# Shaping a nanobody interface against a DUF6398 protein

The target is a DUF6398 domain-containing protein, or possibly one domain of it, from an unclassified Methanosphaera: MLKQTISQKENKLIELVSGFCDEKLYEEYKKLSIKMVKKLGRKRDIPFKRGKLEIWASGVIYALAQINFLFDKSFEPYSSPSEICKYFSTKKSTTANKALDIRKLLNLRVGDDEFSTHDMKGFVGNQNDLTYVRSRDGAKSDAMLKMIGDIFNQLYQNRK

The binder is a 124-residue nanobody (VHH) that starts as: QVQLQESGGGLVQAGGSLRLSCTVSGRIYDSDVMGWFRQAAGKGREFVAAMYWSGASSYHTDSVKGRFTISKDSAKNTMYLQMNSLKPEDTAVYYCAHINLRAPLGDPDEMANWGQGTQVTVSS

The two are predicted to dock like this:
């Protein structure tokens, strides 16, 4: 087998994450996935120079999914952890561990300024703060309506 | 800002149907959220259903899903709640709400403009 250069590995990784996003998600996730791969590629010790690129690709998508509620059926869009792992032919535990590594490497948290989707940027860390719940073109979903209703229910329970 | 007026409440036997209306004075934007809430005697107000005014999506709480349907008539500036297969536990004062998505969290009266409520009583 031919050894790939780091630039060839990065391009292949971009192709892998782009393929999943084109098939299962949408343009914003694709842009965020590519940005994440490029940010990893700017590290002094480039992490994906070692290991299988499919595991890195699944890890990138999984990490984005975790911070953007992709695995929560109450939100749109939805994709399961199993769907990601099936697409890349990876084990769930291996992918989850890689996603954890990526979240640590990039200091990713829910509400991340750089890697949150437009719809999730207003939902920063405080699930009881309605000022961050806003109608958006791409997030006009029943999951957002449910969250608004849950906030009101909690407030009325607390008032009694 | 907007003023809301509910109508269509009343007394109905279990298994019956009612349609509630909420007429809105003032501008409703496509991105706005409108909702129905209810309050049974001695209990806190609870969420029933909501929709984006655009019609992009709606949500119904599990206890009413399949029986109640939120809808609107944009030309009449009116929201509806069609209530079918009514049960005694649906007995409550029903409120329509125009949700203020920019309001600070903590006070439901700042977080929404509320109607005055309409009584629905379901007898067995």
């Amino acid at each position: 087998m031919l050894k790939q250069t780091i630039s060839q590995k990065e391009n292949k990784l971009i192709e892998l994450v782009s393929g999943f996003c084109d098939e299962k998600l949408y343009e914003e996730y694709k842009k965020l996935s590519i940005k994440m791969v490029k940010k990893l590629g700017r590290k002094r010790d480039i992490p994906f120079k070692r290991g299988k690129l499919e595991i890195w690709a699944s890890g990138v998508i999984y990490a984005l999914a975790q911070i953007n509620f992709l695995f929560d059926k109450s939100f749109e869009p939805y994709s399961s952890p199993s769907e990601i792992c099936k697409y890349f032919s990876t084990k769930k535990s291996t992918t989850a561990n890689k996603a954890l590594d990526i979240r640590k490497l990039l200091n990713l948290r829910v509400g991340d300024d750089e890697f949150s989707t437009h719809d999730m940027k207003g939902f920063v860390g405080n699930q009881n703060d309605l000022t961050y719940v806003r109608s958006r073109d791409g997030a006009k979903s029943d999951a957002m309506l449910k969250m608004i209703g849950d906030i009101f229910n909690q407030l009325y329970q607390n008032r009694k | 800002q907007v003023q809301l007026q509910e109508s269509g409440g009343g007394l109905v036997q279990a298994g019956g149907s009612l349609r509630l209306s909420c007429t809105v004075s003032g501008r409703i934007y496509d991105s706005d959220v409108m909702g129905w809430f209810r309050q049974a005697a001695g209990k806190g107000r609870e969420f029933v259903a909501a929709m984006y005014w655009s019609g992009a999506s709606s949500y119904h709480t599990d206890s009413v899903k399949g029986r109640f349907t939120i809808s609107k008539d944009s030309a009449k500036n009116t929201m509806y709640l069609q209530m079918n297969s009514l049960k005694p536990e649906d007995t409550a004062v029903y409120y329509c709400a125009h949700i203020n998505l920019r309001a600070p969290l903590g006070d439901p009266d700042e977080m929404a403009n509320w109607g005055q409520g309409t009584q629905v009583t379901v007898s067995s």

Residues are numbered sequentially along each chain, not by an antibody scheme. Every structure and outcome here is a computer model's judgment of the interface, not a laboratory measurement.

The starting site centers on a helical stretch of the target running from Ser141 to Tyr156. The binder's Val33 in CDR1 and Ala50, Tyr52 and Tyr59 in CDR2 gather around target Leu145. Its framework residues Phe37 and Trp114 join Ile99, Pro108, Met111 and Ala112 of CDR3 around target Phe152. Each mutant is built on and compared with the reference, the best design so far.

## CDR2 and CDR3 along the helix

M51Y/Y52E/P104L ranks about level with the starting design. Binder Tyr52 lies against target Lys140, Ser141 and Leu145, whereas glutamate only grazes Leu145, as does either residue at position 51. In a shifted pose, the new Leu104 reaches target Val110, Ile148 and Phe152 and forms a backbone hydrogen bond with Val110. Gains in CDR3 may offset losses in CDR2, and the swaps are not kept.

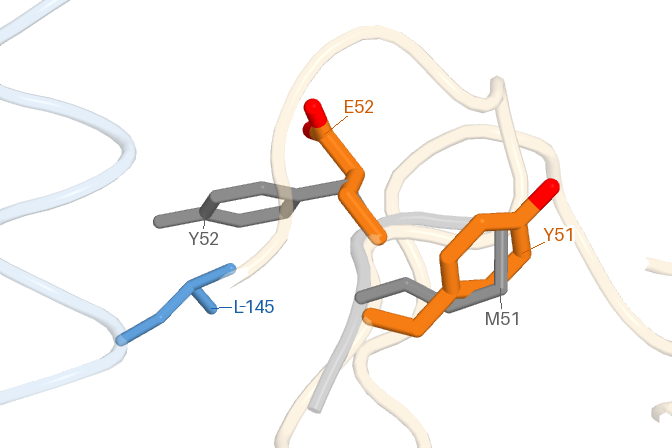
Y52E and M51Y near target Leu145, with old side chains in gray, new ones in orange and target residues in blue. Here and below, any dashes link polar atoms that lie close in one sampled model; the text follows the consensus of the predictions, so the two can differ.

A50F/Y52F/L105I scores far below the reference, and the model cannot place it reliably. Binder Ala50 and Tyr52 both meet target Leu145, while Leu105 rests on target Asn128, Asp129 and Leu130. A phenyl ring in place of alanine's methyl group could crowd the helix, but no swap is tested alone.

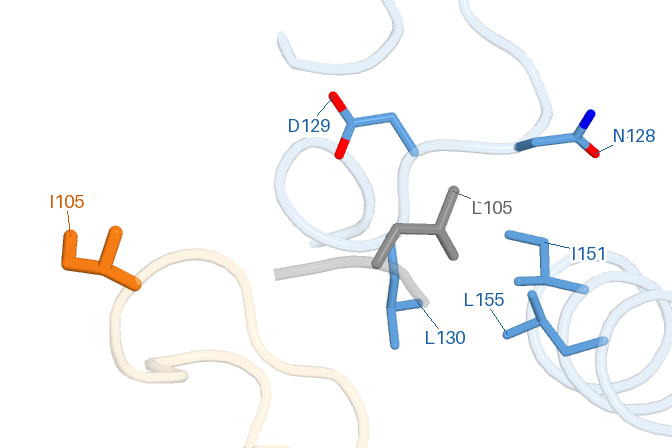
L105I laid onto the earlier pose, with target Asn128, Asp129 and Leu130.

Y59F/I99T/A103G also ranks much lower, with no dependable binding geometry. It removes the hydroxyl from binder Tyr59, beside target Asp142, Leu145 and Lys146, and puts a smaller, polar residue where Ile99 meets target Phe152. Glycine at binder position 103 may also loosen CDR3. Any of these could contribute.

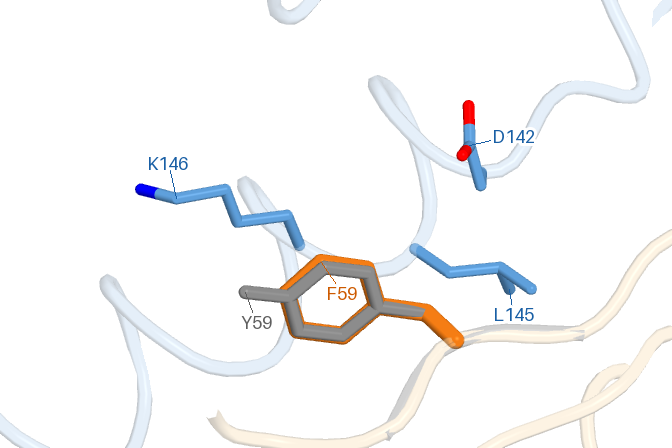
Y59F laid onto the earlier pose, with target Asp142, Leu145 and Lys146.

## Around CDR3 positions 101 and 111

L101F is predicted to boost binding and becomes the reference. The binder's leucine only brushes target Leu130, Thr131, Arg134 and Ile148. Phenylalanine settles against Leu130, Arg134 and Ile148, and its backbone hydrogen-bonds to those of Leu130 and Thr131. The larger ring probably fills space that leucine leaves open. Further along the loop, binder Asp109 gains a hydrogen bond to target Tyr156 and a salt bridge with Arg159.

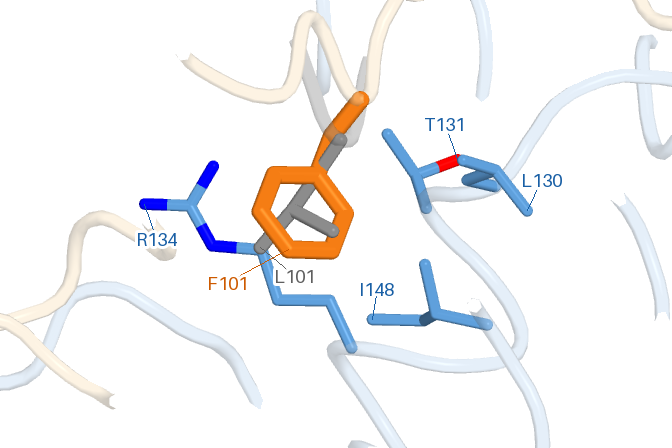
L101F among target Leu130, Thr131, Arg134 and Ile148.

S31N/S58T/F101P ranks lower. Binder Asn31 adds a hydrogen bond to target Lys140, and position 58 stays peripheral. Pro101 still hydrogen-bonds to target Thr131 but loses the ring's nonpolar contacts and the backbone bond to Leu130. Binder Asp107 also loses its salt bridge with target Arg159, and Asp109 its bond to Tyr156.

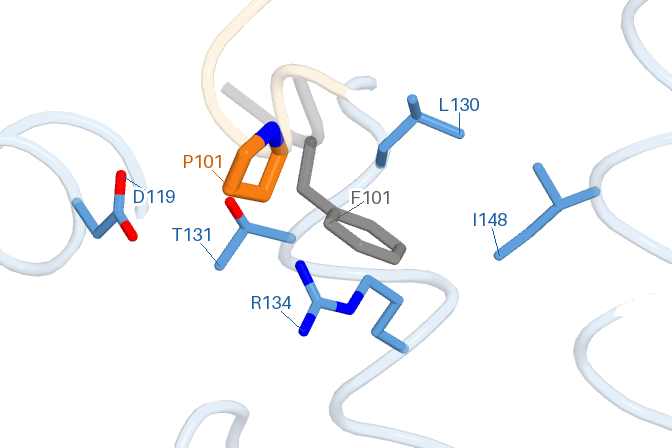
F101P with target Leu130, Thr131, Arg134 and Ile148.

Y52I/P104I/D109L falls far below the reference and yields no trustworthy complex. In the reference, binder Tyr52 hydrogen-bonds to target Asp137, and Asp109 engages target Tyr156 and Arg159. Aliphatic side chains can make none of these polar interactions. Binder Pro104 hardly reaches the target, though replacing it could reshape the loop.

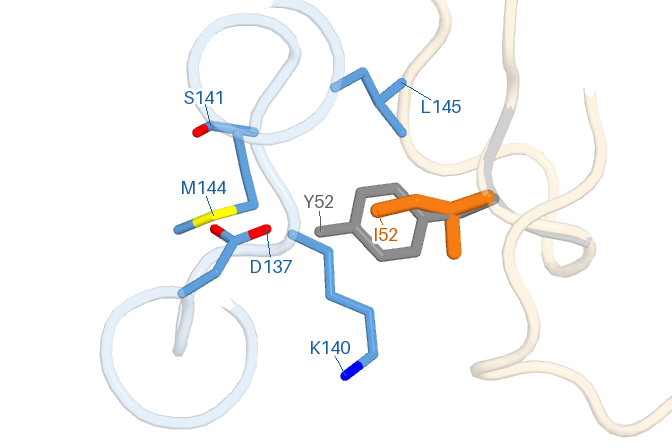
Y52I laid onto the earlier pose, with target Asp137, Lys140 and Leu145.

With A50H/F101N/M111F, the ranking again drops steeply and the placement becomes uncertain. Histidine brings bulk and polarity next to target Leu145, and asparagine gives up the ring at binder position 101. A rigid phenylalanine replaces flexible Met111, which fits against target Leu130, Phe152 and Leu155. Their separate effects are unknown.

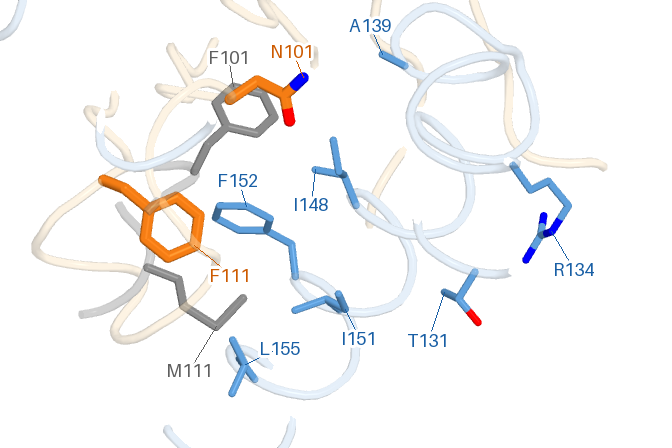
F101N and M111F with target Arg134, Ile148, Phe152 and Leu155.

M111L alone scores far below the reference, leaving the model unsure how the proteins meet. Leucine is as nonpolar as methionine, so shape is the likelier cause. In this arrangement of CDR3, an unbranched chain may fit among target Leu130, Phe152 and Leu155 where a branched one does not.

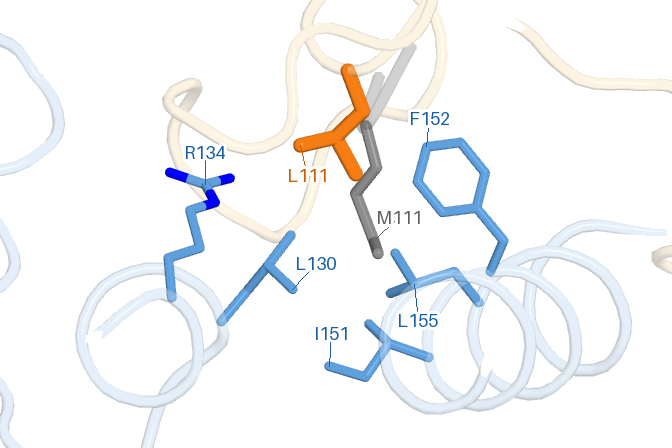
M111L beside target Leu130, Phe152 and Leu155.

F101P by itself is predicted to diminish binding, so it could account for the decline of S31N/S58T/F101P. The backbone bond to target Thr131 survives, but the ring's contacts disappear. Proline has no amide hydrogen, which may explain the lost bond to target Leu130. Binder Leu105 also lets go of the backbone of target Asn128, and Asp109 releases target Tyr156 and Arg159.

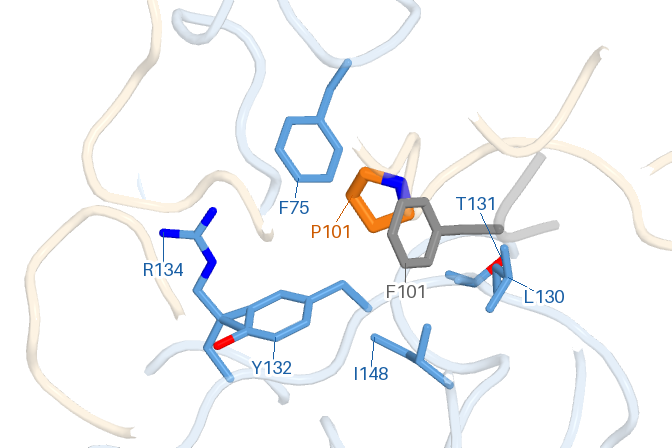
F101P near target Leu130, Thr131, Arg134 and Ile148.

F101P/R102F/M111L ranks far higher and becomes the reference, although F101P and M111L each rank lower alone. The pose shifts. Binder Arg102 had formed a salt bridge with target Glu28 and leaned on His118. Phe102 instead nestles against target Val110, Val124 and Met144, with a backbone hydrogen bond to Arg109. Binder Pro101 now meets target Met144 and Ile148, and Leu111 keeps contact with Phe152. In CDR2, Tyr52 reaches target Met144 and Ser57 hydrogen-bonds to target Asp142.

The new ring plausibly anchors the loop on a nonpolar patch, in an arrangement that suits the other two swaps. R102F is never tested alone, however, so the gain belongs to the combination.

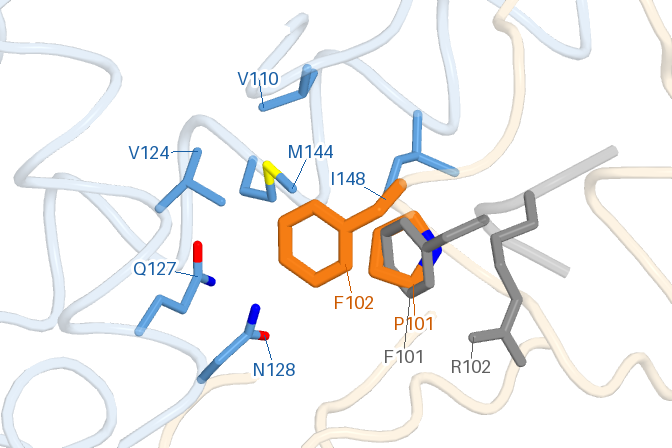
R102F and F101P with target Val110, Val124, Met144 and Ile148.

## The middle of CDR3

G106I leaves the ranking essentially unchanged and is not kept. The binder's glycine only skims the target, while isoleucine lies against target Arg103 and Lys104. Meanwhile binder Ser57 loses its bond to target Asp142, and both it and Tyr52 leave target Ser141. The position appears to have room for a side chain without needing one.

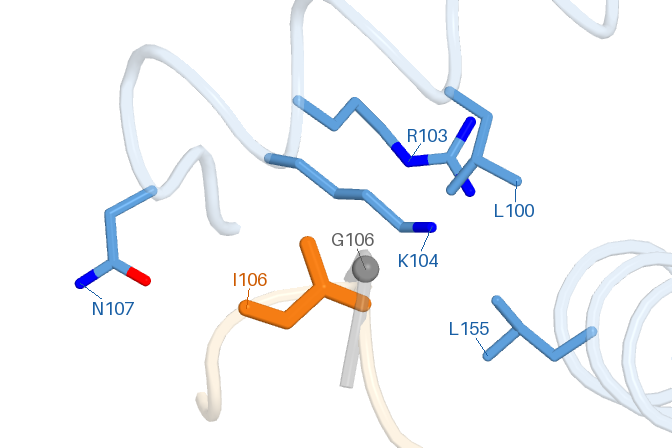
G106I beside target Arg103 and Lys104.

P104W scores far below the reference, with no convincing docked arrangement. Since the pose shifted, binder Pro104 sits against Asn107 and Arg109 in a target loop. Tryptophan may be too large there, and it also removes proline's restraint on the backbone.

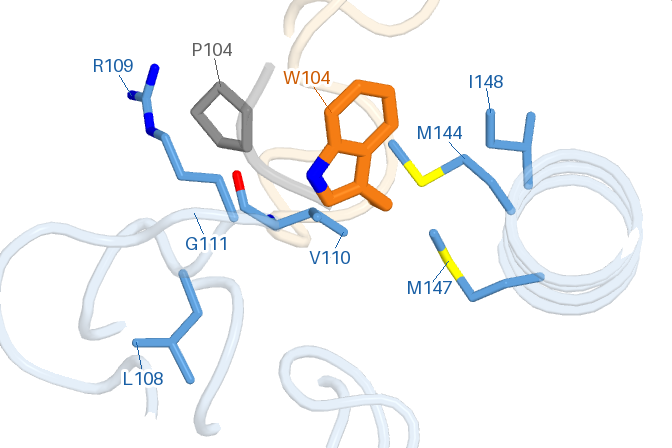
P104W laid onto the earlier pose, with target Leu108, Arg109 and Val110.

P104D is also predicted to diminish binding sharply. Target Arg109 might seem a natural partner, but the aspartate makes no lasting contact with the target. The pose moves, binder Tyr52 leaves target Met144, and Ile99 leaves target Ile148. Since both a large aromatic and a small acid do poorly, this pose probably depends on proline's compact, rigid ring.

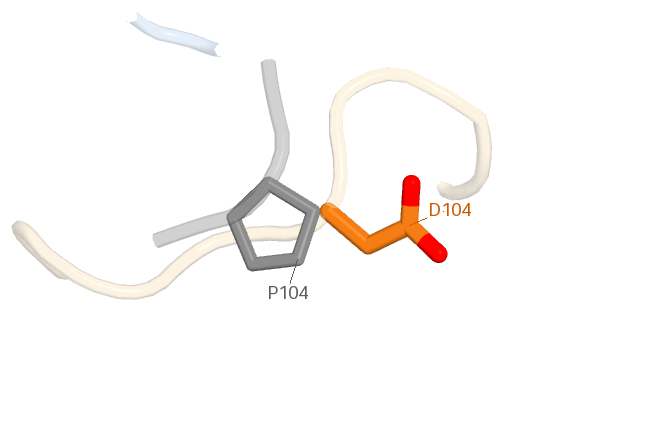
P104D, with no target residue close enough to be drawn.

## Across the three loops

S57K/D109Y/L111E ranks much lower, and its placement is unreliable. Lysine could in principle pair with target Asp142, but it is far longer than the serine that bonds there. Binder Asp109 no longer has a consistent partner to lose. Glutamate at binder position 111 puts a charge where leucine meets target Phe152, a likely cost that is not isolated.

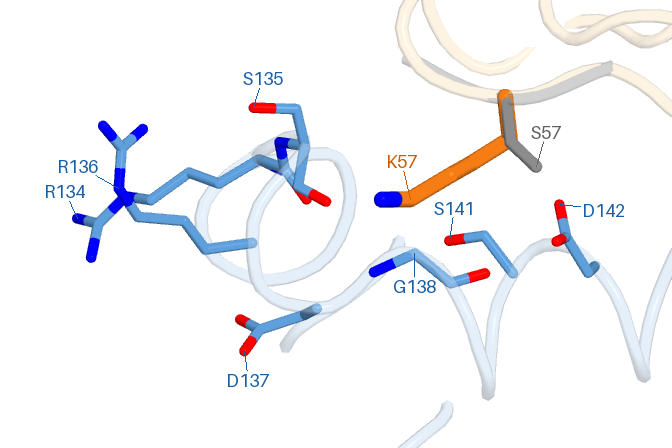
S57K laid onto the earlier pose, with target Ser141 and Asp142.

I28T/Y29F/S58T scores on a par with the reference and is not adopted. Binder positions 28 and 29 stay clear of the target before and after, and position 58 only grazes target Asp142 and Leu145. The swaps presumably lie too far out to matter much.

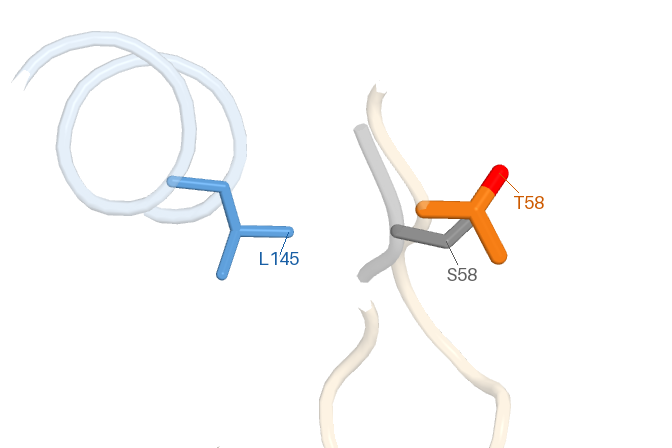
S58T near target Leu145.

F102R/P104D/P108I ranks far lower, and the model finds no pose it can trust. The mutant removes binder Phe102 from its nonpolar patch and replaces Pro108, which rests on target Leu155 and Tyr156. Because P104D alone already causes a large drop, the result says little about the other swaps.

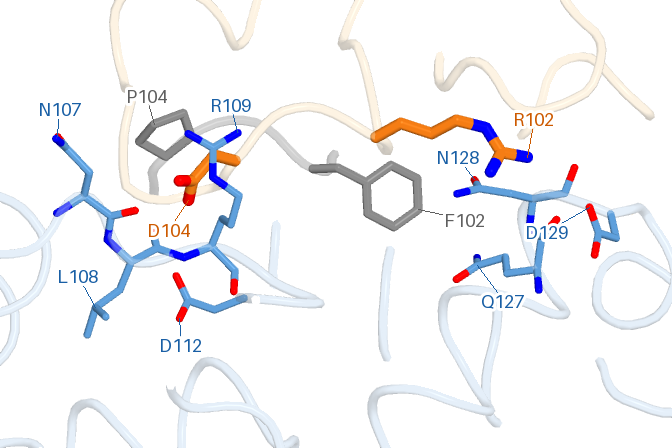
F102R and P104D laid onto the earlier pose, with target Asn107, Leu108 and Arg109.

## The whole interface

The best design carries F101P/R102F/M111L, with proline superseding the earlier L101F. It ranks far above the start, and its modelled interface is confident.

Its sequence is: QVQLQESGGGLVQAGGSLRLSCTVSGRIYDSDVMGWFRQAAGKGREFVAAMYWSGASSYHTDSVKGRFTISKDSAKNTMYLQMNSLKPEDTAVYYCAHINPFAPLGDPDELANWGQGTQVTVSS

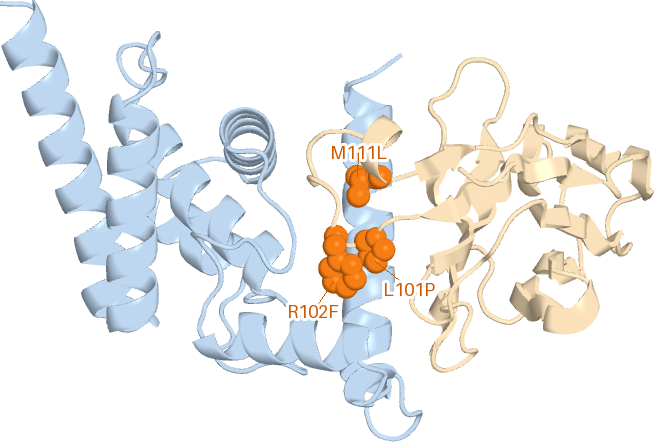
The final complex, with the target in pale blue, the binder in pale orange and side chains that differ from the start as orange spheres.

The predictions favor broad nonpolar coverage of the target helix. Binder Phe37, Ile99, Leu111, Ala112 and Trp114 surround target Phe152, while Arg45, Pro108 and Trp114 meet target Tyr156. Binder Val33, Tyr52 and Tyr59 cover target Leu145. Hydrogen bonds from binder Tyr52 to target Gln127 and from Ser57 to target Asp142 supplement this surface. Many of these positions are never varied alone, so their importance is inferred from their contacts.

In CDR3, the favored combination is proline at 101 against target Met144 and Ile148, an aromatic ring at 102 against target Val110, Val124 and Met144, and leucine at 111. Proline at 104 suits the neighboring target loop, and binder Leu105 adds backbone hydrogen bonds to target Arg103 and Leu108 while touching Met147 and Ile151. Binder positions 28, 29, 58 and 106 tolerate the swaps tried without a net gain.

The predictions argue against tryptophan or aspartate at 104 in this pose, and against introducing Pro101 or Leu111 singly into the earlier loop. Less firmly, they disfavor bulk at binder position 50 and polar or charged side chains facing target Phe152.